User: A glutamate sits in an acidic loop of my target, Immunity protein 51 from Actinomycetes. How does my nanobody meet it? Numbering runs sequentially along each chain.

Target: MTPLKLVETVPGSFSLLLDAGTTQVDEAVRQLGHEPHGYFWTGIARFLVSTEAASLEGRFSYDPEAGMFCAYGKDRAALEELGALLSAVTRDEDRVRTLVADAQAAGIDLDD

Starting nanobody: QVQLVESGGALVQPGGSLRLSCAASGRTSSIRSVRWYRQAPGKEREWVAYILFKSGTKLYEDSVKGRFTISRDDARNTVYLQMNSLKPEDTAVYYCAAETKYNGVPSNYWGQGTQVTVSS

Predicted complex (target, then binder):
Amino acid sequence: MTPLKLVETVPGSFSLLLDAGTTQVDEAVRQLGHEPHGYFWTGIARFLVSTEAASLEGRFSYDPEAGMFCAYGKDRAALEELGALLSAVTRDEDRVRTLVADAQAAGIDLDD
Amino acid sequence: QVQLVESGGALVQPGGSLRLSCAASGRTSSIRSVRWYRQAPGKEREWVAYILFKSGTKLYEDSVKGRFTISRDDARNTVYLQMNSLKPEDTAVYYCAAETKYNGVPSNYWGQGTQVTVSS
């Protein structure tokens, strides 16, 4: 799921992480008027879950900062599925442009 | 808005232990994470350890894994770095840095550093 990483923090608890500034689509995100920080990727993740992966709802929590996206919980399978979804977005500029446009149209704040 | 003060740096022999403190004051409820960095003379500053406050996620640079532990005490607004099995290569000025988010705006704050010297 590069560039995302899944880390077991204590036995049975996991964090899905993305270092900000490490994806192939970062420049495309900036050209769309956003900074690709951990808060941006949290907004994308929430939007994806609500619109395309409803089975993931409620199975993890978020803990972002500007330098890092973080989703965490005890449900490893849910975090792996989210990681696969986000990994695919990080490699696809057209996908990112569509997601940003759709999230903005839905009133989602991608800058916080 | 947030002030950080490091303490606990000392001269210690190889194999010894130290505990560093990073005491935060000001708008401490806005802090999202704390990171420890170190800078040896003539070298670039390098990341050492990292804690995310909400999840409790902890990460360590490879050369310190198993020897260093980051932790926090919310009641005292303090983050610690427990350093065991110290080596001469750990000699550096140690800095803490906090990322905050206040009114939707992220910011970074740095302490002034504390000197750790590991020497016979």

Expert: The structures here are computed, so every effect on binding is a prediction rather than a measurement. That glutamate, Glu65, takes a hydrogen bond from binder Ser33 and a salt bridge from binder Arg35. CDR2 lies against target Asp63 and neighbouring strands, while CDR3 reaches target Tyr39, Ala66 and Asp112. This design is the template until a mutant betters it.

User: Tell me plainly whether F53L+K101R helps or harms binding.

Expert: It is predicted to harm it. In the template, Phe53 grazes target Asp63, while Lys101 rests against target Tyr39 and pairs with Asp112. Arginine keeps the charge, yet the mutant cannot be placed reliably, and neither change can be blamed alone.

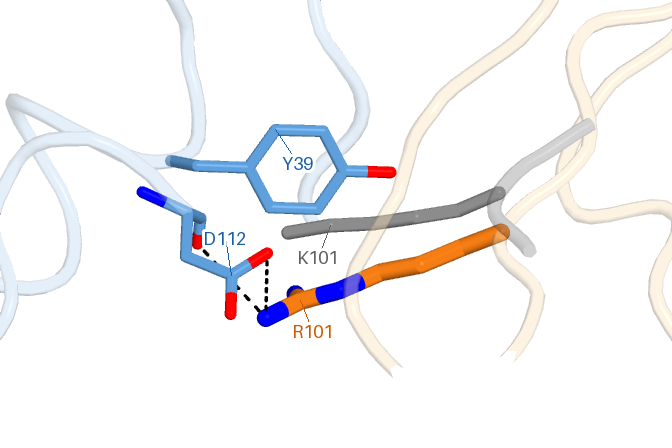
K101R is shown near target Tyr39 and Asp112, with the old side chain gray, the new one orange and target residues blue. Only one of the repeated predictions is pictured each time, with dashes for its possible hydrogen bonds; the discussion ignores those that don't recur across predictions.

User: Does K58I represent an improvement?

Expert: No, predicted binding is about the same. Neither lysine nor isoleucine keeps a lasting contact with the target from this CDR2 position, and the template stays.

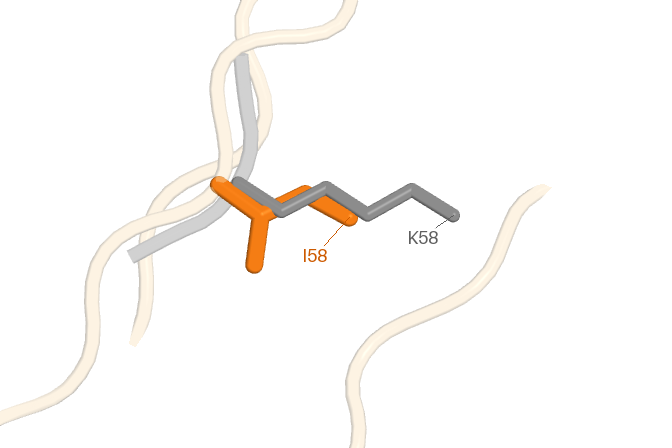
K58I is shown with no target residue close enough to draw.

User: Would L52R disrupt binding?

Expert: Yes, modelled binding is severely disrupted. Binder Leu52, in CDR2, nestles against target Glu65 and Cys70, whereas the mutant finds no dependable orientation. A long, charged side chain probably fits this spot poorly, despite the acids nearby.

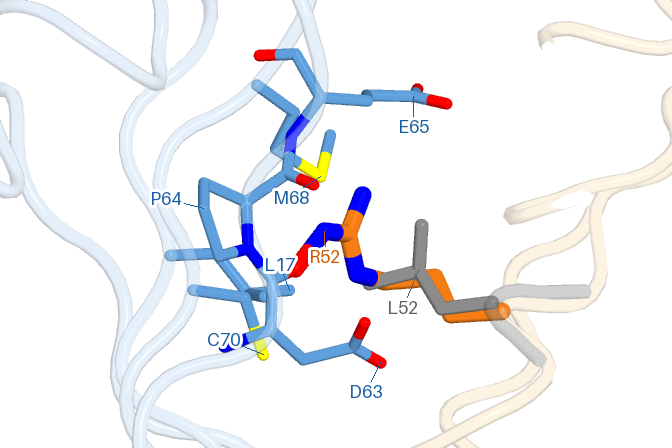
L52R is shown among target Leu17, Asp63, Glu65, Met68 and Cys70.

User: Does K101E+G104K disrupt association with the target?

Expert: No, association is predicted to improve, and this becomes the template. Binder position 101 gives up its salt bridge to target Asp112 and now only brushes Tyr39. The new Lys104 lies against that aspartate, which glycine hardly reached, so CDR3 seems to offer its positive charge from a different position.

Elsewhere, binder Arg32 and Glu99 gain hydrogen bonds to the target backbone at Pro64 and Gly67 respectively. Binder Leu52 gains contact with target Asp63, while binder Leu59 leaves target Met68. The credit belongs to the pair of changes.

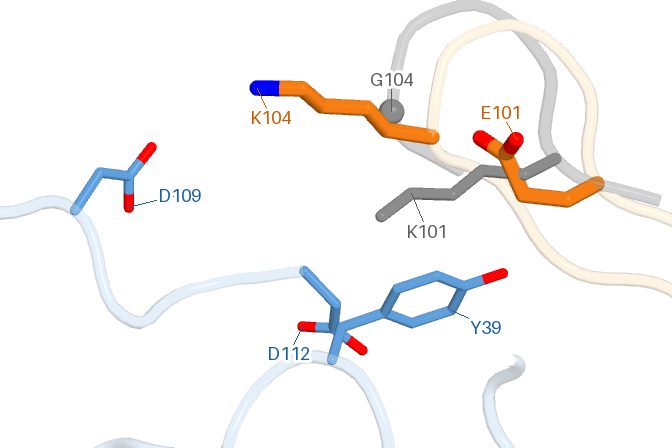
K101E+G104K is shown near target Tyr39, Asp109 and Asp112.

User: Assume Y102D is introduced. Is binding predicted to drop?

Expert: No, it is predicted to rise, and Asp102 joins the template. Neither side chain holds a stable contact with the target from this CDR3 position, so the contacts leave the gain unexplained.

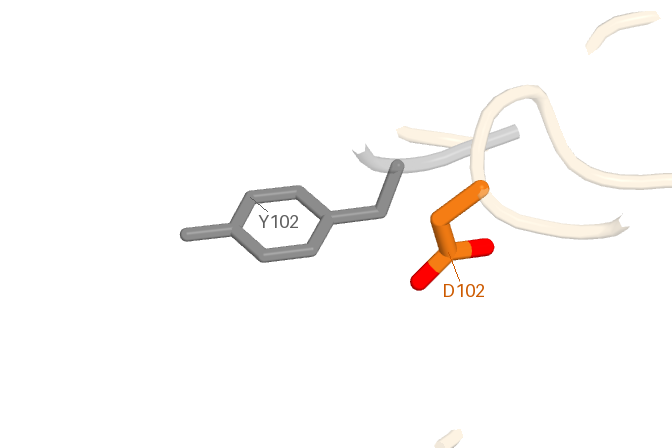
Y102D is shown with no target residue within drawing range.

User: Classify K58I on this template as affinity-enhancing, affinity-reducing or neutral.

Expert: Affinity-enhancing, by prediction, and it is carried forward. Binder Lys58 skims target Val7 and Thr9, and isoleucine skims only Thr9, which hardly explains a gain. The same change was neutral earlier, so its value appears to depend on the surrounding sequence.

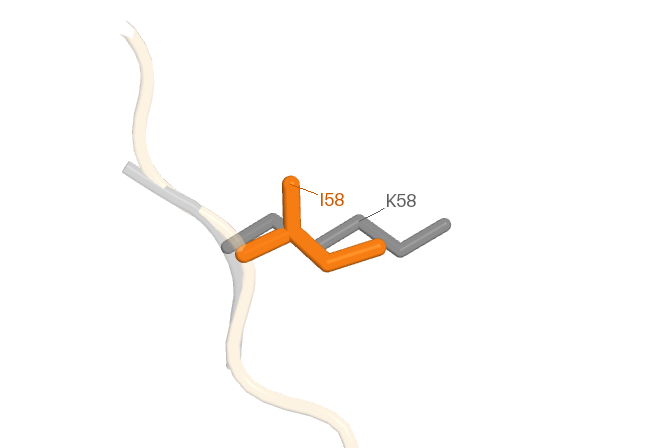
K58I is shown without target residues, none being near enough.

User: Does S33H+T57I help or harm?

Expert: It greatly harms predicted binding. Binder His33 keeps the hydrogen bond to target Glu65, but position 57 trades target Ser15 and Leu17 for Tyr72, and the nanobody shifts. Its Arg35 switches from target Glu65 to Asp19. Its Arg32 settles against Glu65, losing the Pro64 bond and a salt bridge to target Asp63. This mutant alone cannot separate the two changes.

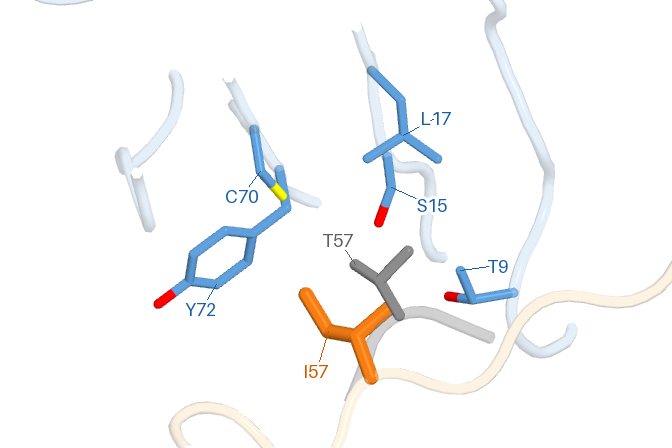
T57I is shown with target Thr9, Ser15, Leu17, Cys70 and Tyr72.

User: Is L59F+K104T an improvement?

Expert: No, it is a large predicted regression, with no trustworthy placement. The template's Leu59 sits against target Val7 and Leu17, and its Lys104 forms a salt bridge with target Asp112. Phenylalanine may crowd the strands, and threonine cannot supply the charge. Either or both could matter.

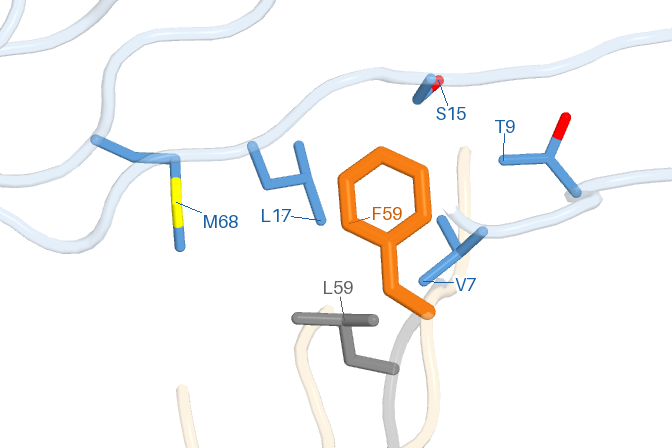
L59F is shown beside target Val7, Thr9, Ser15, Leu17 and Met68.

User: Would S33R disrupt binding?

Expert: Yes, severe disruption is expected. Binder Ser33, in CDR1, hydrogen-bonds to target Glu65. Arginine could in principle pair with that acid, but no convincing complex emerges, suggesting too little room.

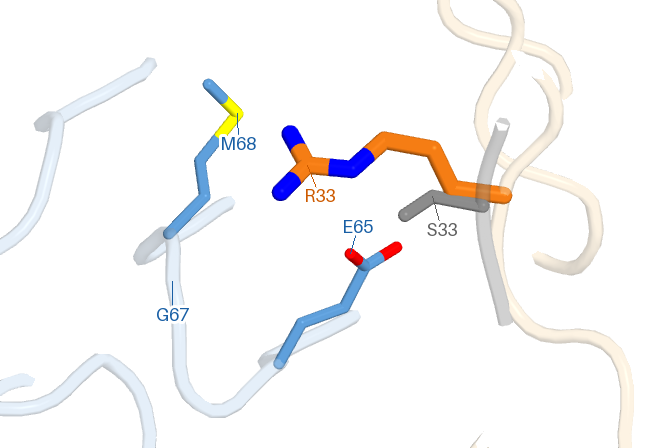
S33R is shown near target Glu65, Gly67 and Met68.

User: Does S33H alone disrupt association?

Expert: Yes, computed association is far weaker. Without serine's compact link to target Glu65, the binder again lacks a reliable position. Histidine and arginine can both donate hydrogen bonds, so their bulk is the likelier problem.

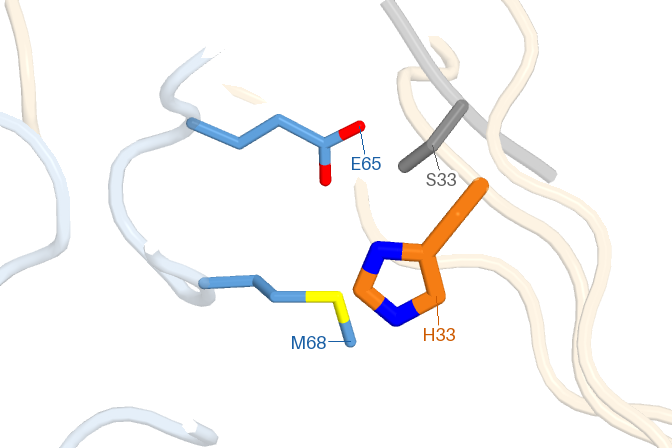
S33H is shown near target Glu65 and Met68.

User: With T57I alone, is binding predicted to drop?

Expert: Yes, it is predicted to drop. Binder Thr57 hydrogen-bonds to target Ser15 and fits against both Ser15 and Leu17. Isoleucine has no hydroxyl and meets target Tyr72 instead. Added packing between binder Tyr50 and target Glu65 apparently does not compensate.

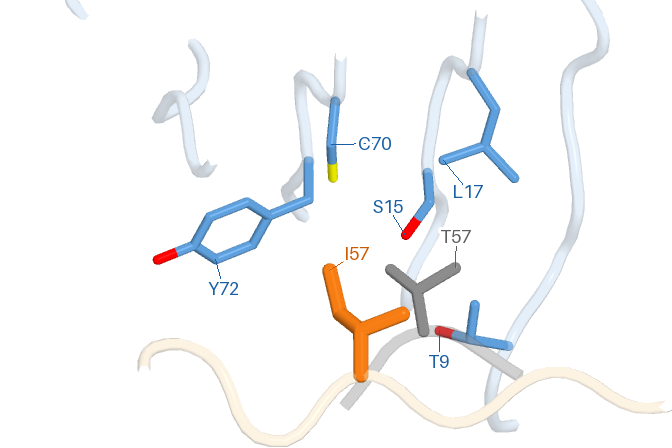
T57I is shown among target Thr9, Ser15, Leu17, Cys70 and Tyr72.

User: How would you classify S33H+S107E for affinity?

Expert: Strongly affinity-reducing, as modelled. Binder His33 bonds to and presses against target Glu65, while binder Tyr50 loses its hydrogen bond to that residue. Binder Lys104 gains packing with target Tyr39 and Asp112, and position 107 has no consistent contact either way. Since S33H alone fares similarly, histidine is the probable cause.

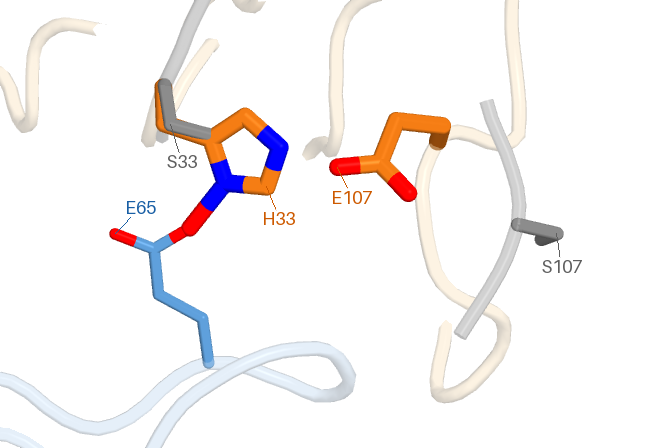
S33H+S107E is shown with target Glu65.

User: Plainly, does N103W help or harm?

Expert: It harms predicted binding. Asparagine and tryptophan at this CDR3 position both just graze target Tyr39 and Ala66. The large ring gains no real packing, but the contacts do not explain the loss.

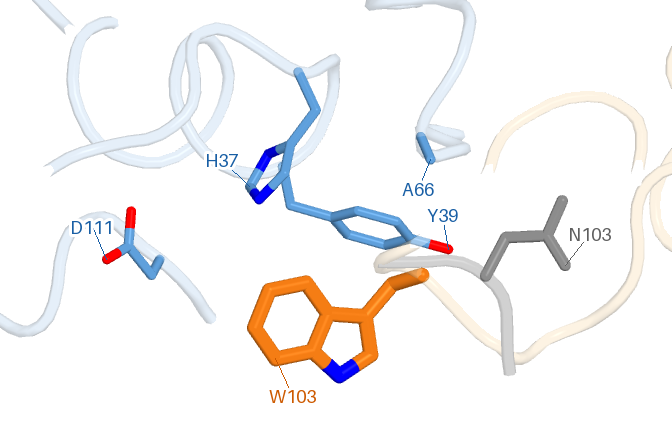
N103W is shown near target His37, Tyr39, Ala66 and Asp111.

User: Does R32H improve binding?

Expert: No, the prediction is a steep regression. Binder Arg32, in CDR1, forms a salt bridge with target Asp63 and bonds to the Pro64 backbone. Histidine hydrogen-bonds to Asp63 and touches both it and Glu65, and binder Tyr50 also gains packing with Glu65. Shorter and mostly uncharged, histidine probably cannot replace arginine's reach and charge.

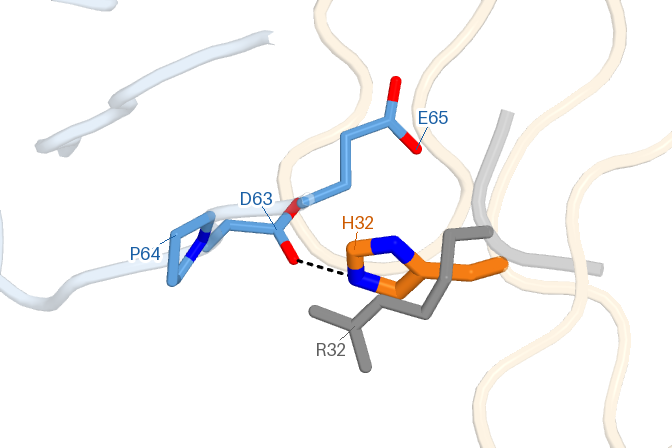
R32H is shown beside target Asp63, Pro64 and Glu65.

User: Would E99I disrupt binding?

Expert: Yes, badly, according to the prediction. Binder Glu99, in CDR3, sits near the like charge of target Glu65, but it also contacts Glu65 and Ala66 and hydrogen-bonds to the backbone of Ala66 and Gly67. Isoleucine only brushes Glu65, and binder Pro106 loses target Gly67, although binder Glu101 gains contacts with target Tyr39 and Glu65. The backbone bonds seem to outweigh any repulsion.

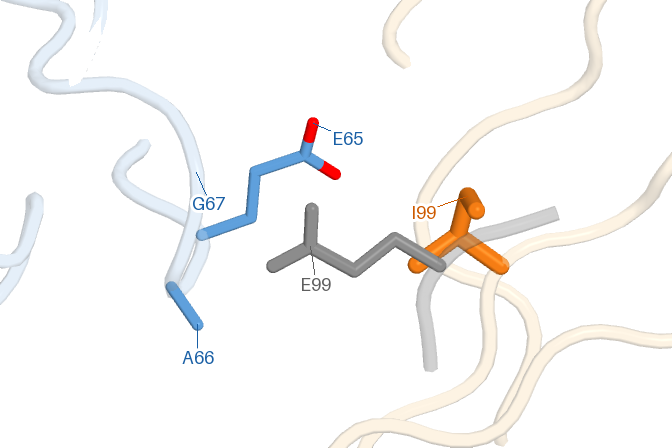
E99I is shown beside target Glu65, Ala66 and Gly67.

User: Does T57V disrupt association?

Expert: Yes, modelled association weakens. Valine resembles threonine in shape and lies against target Thr9 and Leu17, but loses the bond to Ser15. Together with T57I, this points to the hydroxyl as the useful feature.

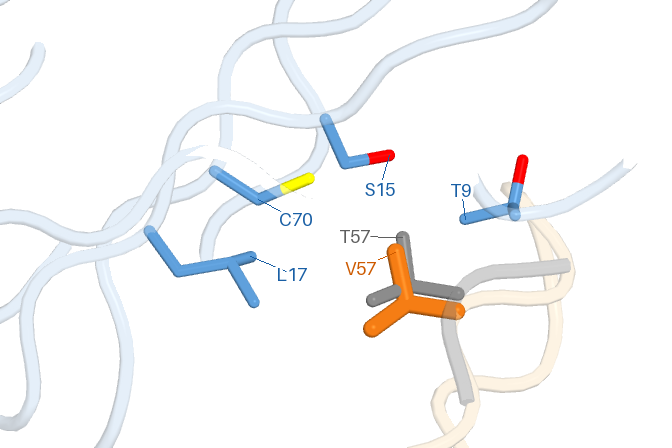
T57V is shown with target Thr9, Ser15, Leu17 and Cys70.

User: Suppose E99I+S107E is introduced. Is binding expected to drop?

Expert: Yes, it is expected to drop. Binder Ile99 leans on target Glu65, as binder Arg32 and Ser33 now do, but the bonds to the target backbone at Ala66 and Gly67 vanish, and binder Pro106 again leaves Gly67. The loss is milder than with E99I alone, though binder Glu107 makes no steady contact that would explain why.

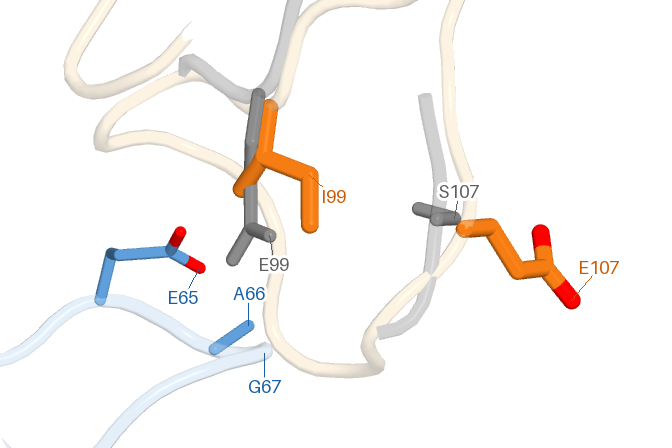
E99I+S107E is shown near target Glu65, Ala66 and Gly67.

User: Which design comes out best?

Expert: The template carrying K58I+K101E+Y102D+G104K, which has a confidently modelled interface and far better predicted binding than the start.

Its sequence: QVQLVESGGALVQPGGSLRLSCAASGRTSSIRSVRWYRQAPGKEREWVAYILFKSGTILYEDSVKGRFTISRDDARNTVYLQMNSLKPEDTAVYYCAAETEDNKVPSNYWGQGTQVTVSS

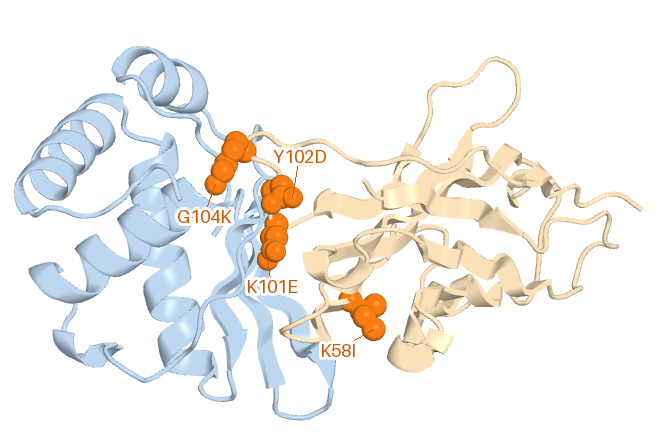
The whole final complex is shown with the target pale blue, the binder pale orange and side chains that differ from the start as orange spheres.

User: What does this target want from a binder?

Expert: The predictions favor a close polar fit around the target loop from Asp63 to Gly67. On the binder, that means arginines at 32 and 35 for the two acids, a small serine at 33, hydroxyls from Tyr50 and Ser55, and glutamate at 99 for the loop's backbone. Over the target's strands, they favor leucines at 52 and 59, with threonine at 57 bonding to target Ser15. Lysine at 104, introduced together with Glu101, serves target Asp112, while binder Ile58 and Asp102 are favored for unclear reasons.

They disfavor bulky residues at 33, arginine at 52, histidine at 32, tryptophan at 103, and hydrophobic replacements that erase hydrogen bonds at 57 or 99. Although the site is acidic, positive charge appears useful only where the side chain fits.